How does a small protein grip a surface where greasy patches sit right beside charged side chains? This site on gamma-glutamylcyclotransferase from a Deltaproteobacteria bacterium offers loops rich in proline and leucine and a helix with a nonpolar face, with arginines and glutamates scattered around them. A binder has to cover the nonpolar parts without stranding a charge away from water.

The target sequence is: MSDGRVWYFAYGSNMEAATLRGRRGVEPSRALRARAAGWRLVLDKPPLLPVGEAFANIVPDPHAAVLGVLYEITRADWEHLELTEGVRIGNYRSVTVRASSLAEPALEVNALALSSDRRDPTLGPSERYMARLVAGAEEHGLPAEYVAFLRAVPARPETPEAAAFRPLLEDVLRRRW

The starting design, a 73-residue helical minibinder, is: MITKEDLKEIFEDVLDELGIKDEKLRKKATDYWVKNWGFDLLEELRKAGLSDEEIREVLHEKIKKVLMDFEDV

Structure prediction before any mutation:
């Protein structure tokens, strides 16, 4: 690992380059399709805003694995992700996962990832959100079986609340702060 | 002592600063956040030993940052 750099395992919308580089402002030096054994993908993390939709989460499960992207990023970028994903207000917390690349170069690392103890199984992801997970998975060439798994996740039309909040916050994000 | 109304004020101040003006959405977001997140966070920050003034600053800064980067993980 380069000095001052860490591995970040992304399994949600941050797999999509437009999200990671665009909305989050994170430029990884490496991106490798990867697998985190001992974790299961669930779509039950409740929202910070009342949009009536759930987001991706991972929970320990010794019989499961999650596929995603290993990004090599600076520690400063990781601290930025922690902040913007609400780690300090309990939205997610930092965990370590053992992740291995699915292709060349062969690599197995302890990677930082985000997990949440807040779960609401009565909610589900939007079709729009799942499409971003599929797009990120396809962009990085995750196995076709995993892409099919993501496409099969039960999803709901975007709620009116989510559609209403999006343009207001996109205007804020375009400003320089 | 930070009250429910104080938590509403903190969240609404952030919405004002971000220029979010839709009254229906503001009320819905504020009530939701206080109910489902605000009190839990207040409790955790008090356990960490922060004073009420420190807590107000932390909540304001962190809520603003999260809302500016809307869409979780």
């Amino acid at each position: 690992m380069s000095d001052g750099r860490v591995w970040y395992f992304a399994y949600g919308s941050n797999m999509e380059a437009a999200t990671l580089r665009g909305r989050r402002g994170v430029e990884p030096s490496r991106a490798l399709r990867a697998r985190a054994a001992g974790w299961r993908l669930v779509l039950d993390k409740p929202p910070l805003l009342p949009v009536g939709e759930a987001f991706a989460n991972i929970v320990p499960d010794p019989h499961a694995a999650v596929l995603g992207v290993l990004y090599e990023i600076t520690r400063a970028d990781w601290e930025h992700l922690e902040l913007t994903e609400g780690v300090r207000i309990g939205n997610y917390r930092s965990v370590t996962v053992r992740a291995s690349s699915l292709a060349e170069p062969a690599l197995e690392v302890n990677a930082l990832a985000l997990s949440s103890d807040r779960r609401d199984p009565t909610l589900g992801p939007s079709e729009r959100y799942m499409a971003r997970l599929v797009a990120g998975a396809e962009e990085h060439g995750l196995p076709a079986e995993y892409v099919a798994f993501l496409r099969a996740v039960p999803a709901r039309p975007e709620t009116p609340e989510a559609a209403a909040f999006r343009p207001l916050l996109e205007d804020v994000l375009r400003r320089r702060w | 002592m930070i009250t429910k109304e104080d938590l509403k004020e903190i969240f609404e101040d952030v919405l004002d600063e971000l220029g979010i003006k839709d009254e229906k959405l503001r009320k819905k977001a504020t009530d939701y956040w206080v109910k489902n997140w605000g009190f839990d966070l207040l409790e955790e920050l008090r356990k960490a030993g922060l004073s009420d003034e420190e807590i107000r600053e932390v909540l304001h800064e962190k809520i603003k940052k999260v809302l500016m980067d809307f869409e979780d993980v």

Each candidate edits the binder and is compared with the baseline, the best design so far. All structures here are computed, and the binding outcomes come from those models rather than from measurements.

What does V66F do in the binder's third helix? It is predicted to destabilize the complex. V66 rests against the target's L48 and I89, and with phenylalanine there the binder cannot be placed reliably. Both side chains are nonpolar, so the likely trouble is fitting a ring into a space suited to valine.

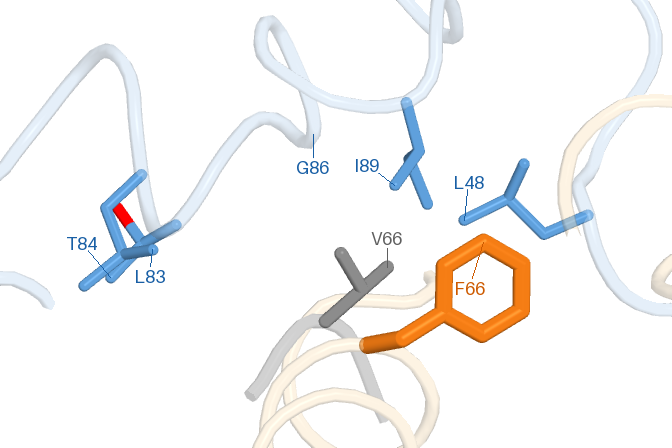
V66F beside target L48, T84 and I89, with the old side chain in gray, the new one in orange and target residues in blue. Throughout, dashed lines are the polar contacts of just the one model drawn; some don't hold up in repeat predictions, and the text doesn't count them.

How do L25D and W37Y fare together in the second helix? Predicted binding is reduced. L25 normally touches target A164 and F165, while W37 lies along the target's P46, P47 and L48. No dependable model of the new complex emerges. A charge on a nonpolar patch and a smaller ring could each do harm, but this pair cannot separate them.

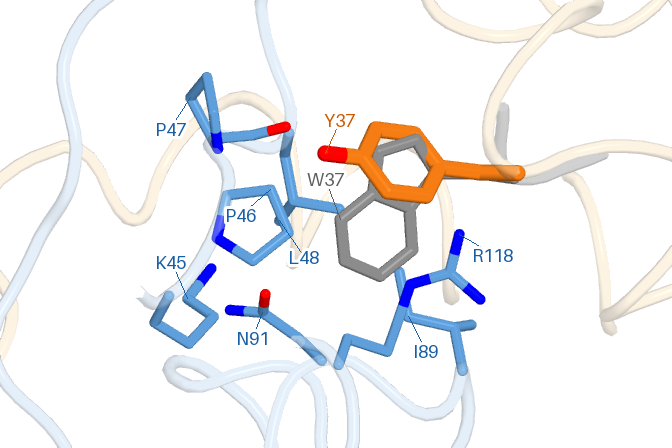
W37Y from the double edit, laid onto the earlier design's pose near target P46, P47 and L48.

And W37Y by itself? It is computed to be unfavorable. Besides covering that loop, the tryptophan contacts target N91 and R118 and hydrogen bonds to the backbone of target P47. Tyrosine leaves the binder's position uncertain, perhaps because its single ring cannot supply both the same coverage and a well-placed hydrogen bond donor.

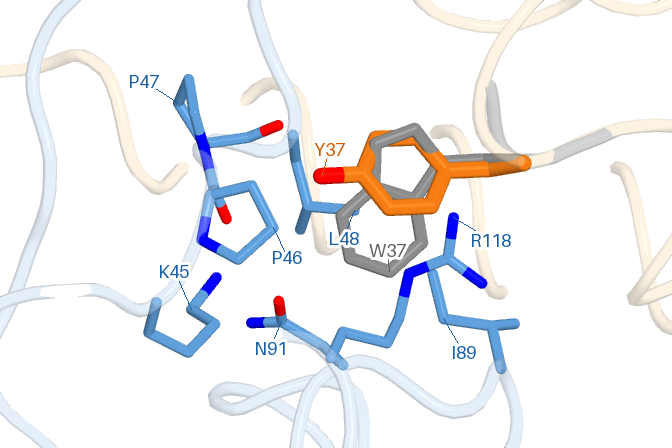
W37Y alone, laid onto the earlier design's pose beside target P47, N91 and R118.

What about D40L, one turn farther along? Predicted affinity falls. D40 forms a salt bridge with target R118, which leucine cannot do. The candidate has no trustworthy bound structure, but losing that charge pair is a plausible cause.

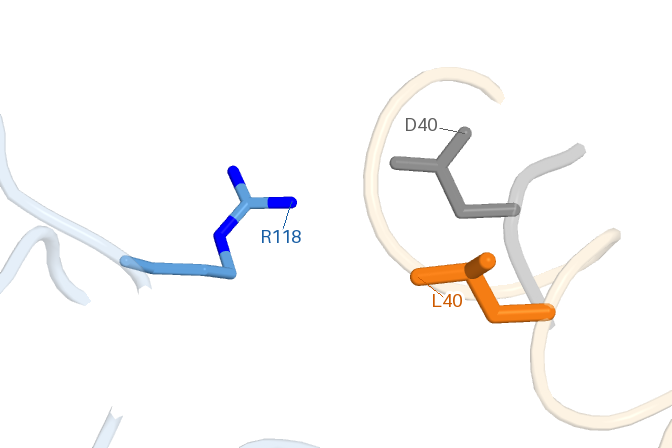
D40L next to target R118.

How does the second helix take A29K? This candidate is expected to be a weaker binder, so the starting design remains the baseline. A29 is tucked against target P50 and F165. A long, charged lysine probably suits that nonpolar spot poorly, though the model is too uncertain to show where it goes.

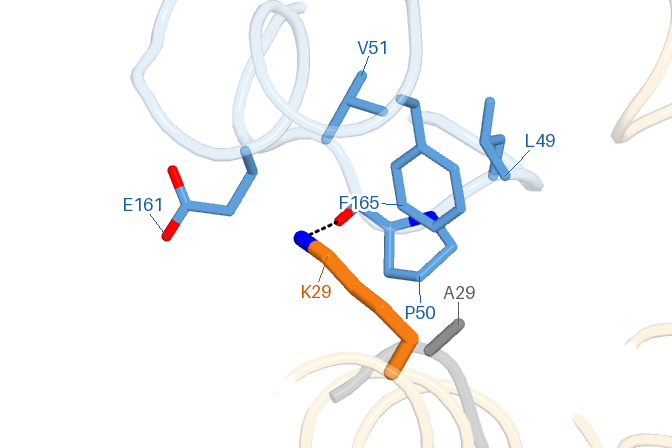
A29K among target P50, E161 and F165.

What happens with L41A in the second helix and D69N in the third? Predicted binding is greatly improved, and this pair becomes the baseline. Position 41 still touches target I89, and position 69 still touches target T84. Elsewhere, W37 gains contact with target G90, and the binder's K62 no longer holds its charge close to target R88. Trimming the leucine or neutralizing the aspartate may let the helices settle more comfortably, but neither edit can be credited alone.

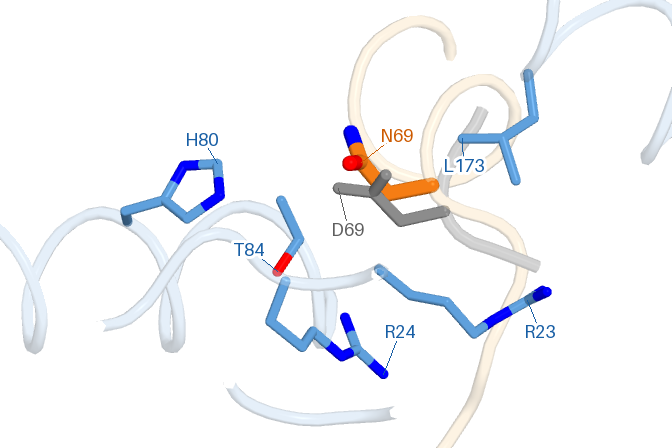
D69N with target R23, R24 and T84.

Where do K28I and W37Y, both in the second helix, take this baseline? Predicted affinity falls sharply, and no reliable docking is found. K28 leans on target P50 and makes a salt bridge with target E161. Isoleucine gives up that charge, but its effect cannot be separated from the loss of tryptophan on the target's P47 loop.

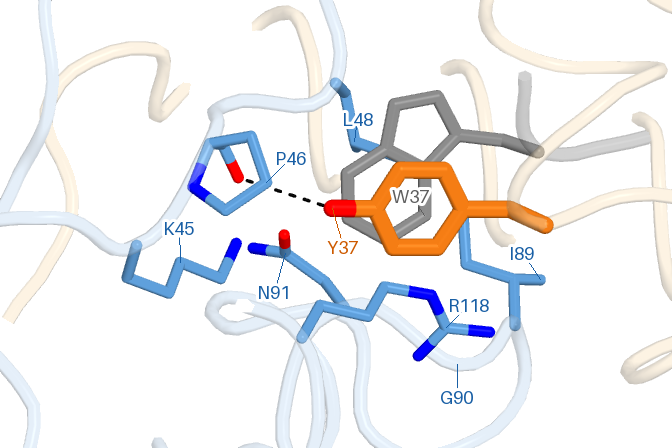
W37Y, made alongside K28I, near target P46, L48 and R118.

Does W37Y alone behave differently on the new baseline? It is again computed to be unfavorable, this time strongly. The tryptophan's contacts now include target G90 as well as the P47 hydrogen bond, and tyrosine again yields no convincing complex. This edit is enough for a large predicted loss even with K28 intact.

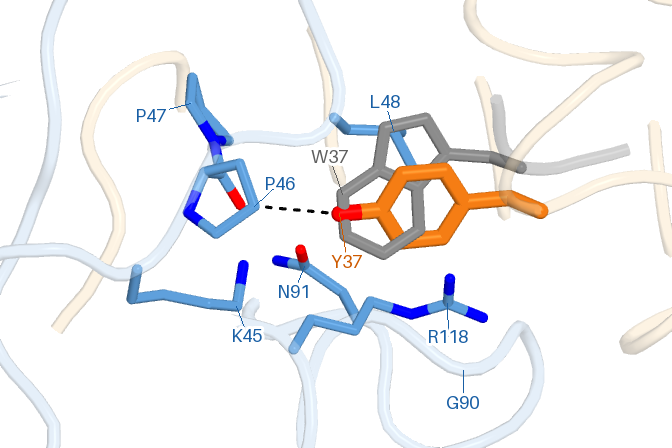
W37Y beside target P47, G90 and N91.

What does L18Q bring to the first helix? Predicted binding is much reduced. Leucine contacts target V172 and W177, and its backbone hydrogen bonds to target R175. Glutamine keeps only V172. The binder's K64 also ends up near the like charge of target R176, and its Y32 loses packing against target P47. A polar amide seems a poor substitute on this nonpolar patch.

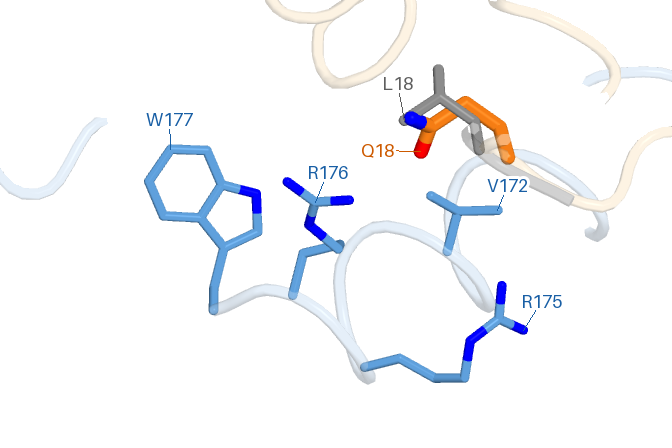
L18Q facing target V172, R175 and W177.

How does L25Y compare in the second helix? It is predicted to destabilize the complex. Leucine reaches target A164, F165 and L168, whereas tyrosine misses L168. The binder's Y32 again loses packing against target P47. A branched side chain may follow this helical face better than a flat ring does.

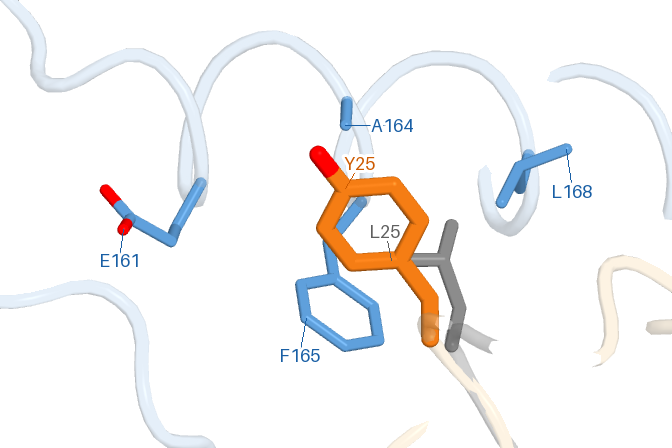
L25Y against target A164, F165 and L168.

What comes of E44L, late in the second helix? Predicted affinity rises substantially, and the edit joins the baseline. Glutamate only grazes target R88, while leucine settles against both R88 and I89. The binder's K65 also picks up target T84. Arginine has a hydrocarbon stem beneath its charged tip, and leucine probably uses that stem and the neighboring isoleucine as one nonpolar surface.

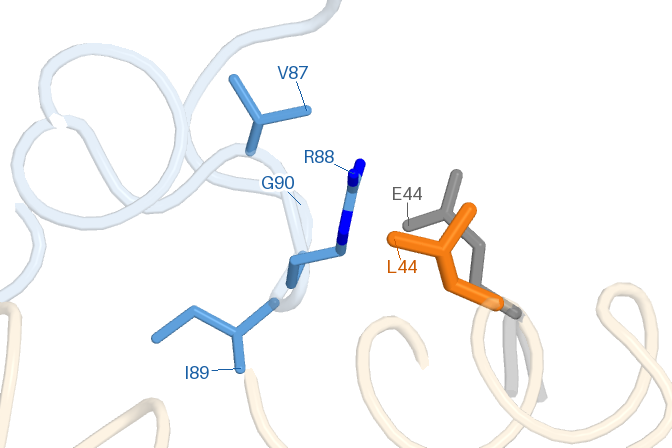
E44L beside target R88 and I89.

What if the same helix carries K28H and A41I? The result is expected to be a far weaker binder, with no well-defined placement. Histidine is shorter than lysine and mostly neutral, so it is unlikely to keep the salt bridge to target E161. Isoleucine adds bulk where alanine meets target I89. Either change, or both, could be responsible.

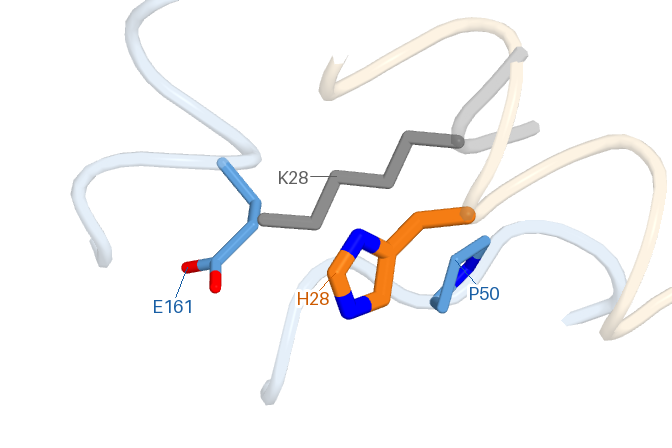
K28H near target P50 and E161.

How does F70L play out in the binder's tail? It is computed to be highly unfavorable. Phenylalanine spans target L49 and L169, but leucine reaches only L169. The binder's K65 and M68 also lose target T84 and V172, respectively. The larger ring may help seat this end of the binder.

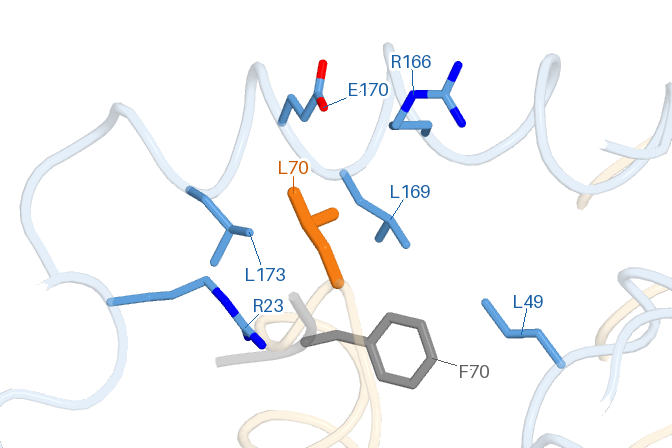
F70L with target L49, R166 and L169.

What is the effect of W37E in the second helix? Predicted binding drops steeply, and the model cannot settle on a bound arrangement. Glutamate has neither a broad ring to cover the target's P46 to L48 stretch nor a side-chain donor for the P47 backbone. Together with the tyrosine results, this suggests that tryptophan's particular shape and chemistry matter.

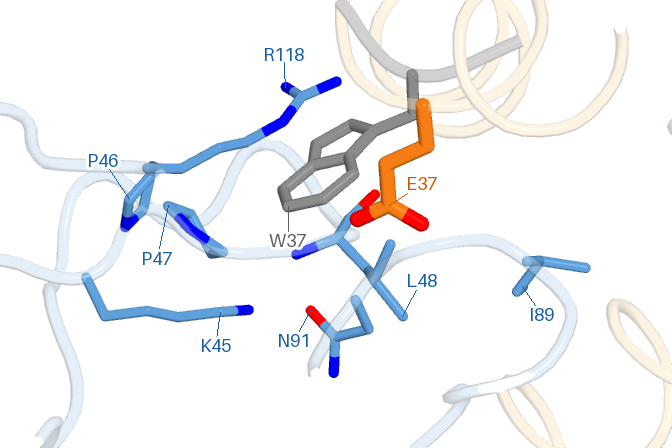
W37E laid onto the earlier design's pose, near target P46, P47 and L48.

How about N69L at the end of the third helix? It is predicted to destabilize the complex markedly. Asparagine sits against target T84, while leucine merely brushes T84 and L173. Farther off, the binder's L18 loses its backbone hydrogen bond to target R175, and its I20 loses target V172. Extra hydrophobicity apparently offers little when the side chain finds nowhere to nestle.

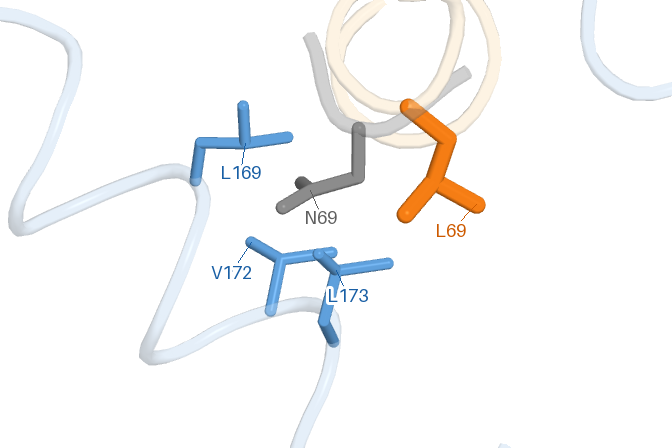
N69L with the old binder laid onto the new pose, beside target L169, V172 and L173.

What follows from Y32W in the second helix plus M68W in the third? Predicted affinity falls a long way. W32 keeps the hydrogen bond to the target's P47 backbone but loses L48. W68 retains target W177 and trades V172 for L173. The binder's L18 and I20 suffer the same losses as with N69L. The bulky rings may shift the binder, though the blame cannot be assigned to either one.

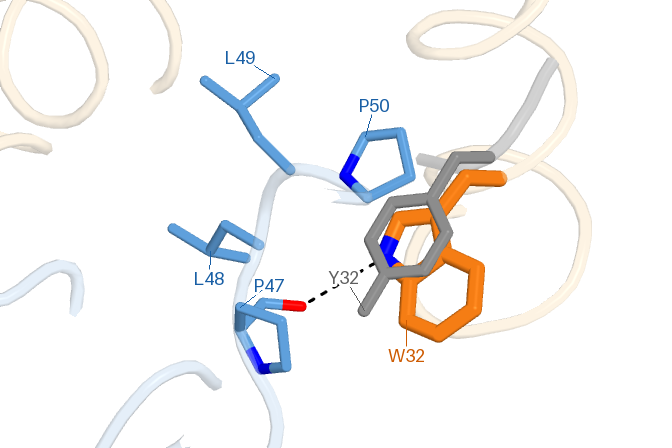
Y32W along target P47, L48, L49 and P50.

What does K62D do in the third helix? It is predicted to stabilize the complex and is carried forward. Lysine contacts target L83, R88 and I89. Aspartate lets go of L83, keeps the others and forms a salt bridge with R88, which the binder's V58 now touches too. Offering the arginine an opposite charge is the likeliest source of the gain.

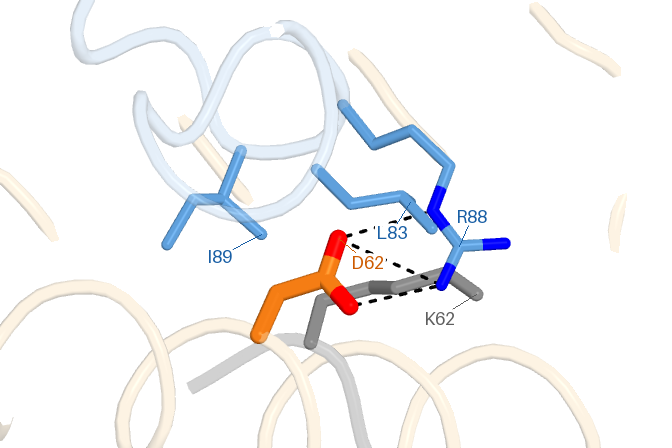
K62D beside target L83, R88 and I89.

The best design overall combines L41A, E44L, K62D and D69N, and is expected to be a much stronger binder than the start. Its interface is modelled with confidence, and its sequence is: MITKEDLKEIFEDVLDELGIKDEKLRKKATDYWVKNWGFDALELLRKAGLSDEEIREVLHEDIKKVLMNFEDV

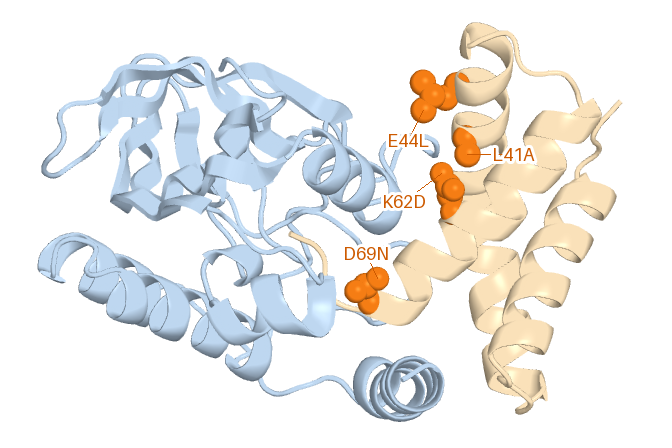
The whole final complex, with the target in pale blue, the binder in pale orange and side chains that differ from the start as orange spheres.

For this target, the predictions favor a binder that holds the P46 to P50 loop with W37 and Y32, both hydrogen bonded to the target's P47 backbone. The evidence is firmest for tryptophan at 37. They also favor leucines at binder positions 18 and 25 along the target's terminal helix, compact side chains at 29 and 66, and phenylalanine at 70, although that ring's partners shift to target A162 and R166 in the final model.

Around the target's R88 and I89, the preferred mix is leucine at binder position 44 for packing and aspartate at 62 for charge. The binder's D40 and K28 pair with target R118 and E161, though only D40 is tested alone. Alanine at 41 and asparagine at 69 are favored as a pair. The predictions argue against putting polar or charged groups on the nonpolar patches, swapping in aromatic rings at 25 or 66, shrinking the rings at 37 or 70, and placing leucine at 40 or 69, where a polar side chain already has a partner.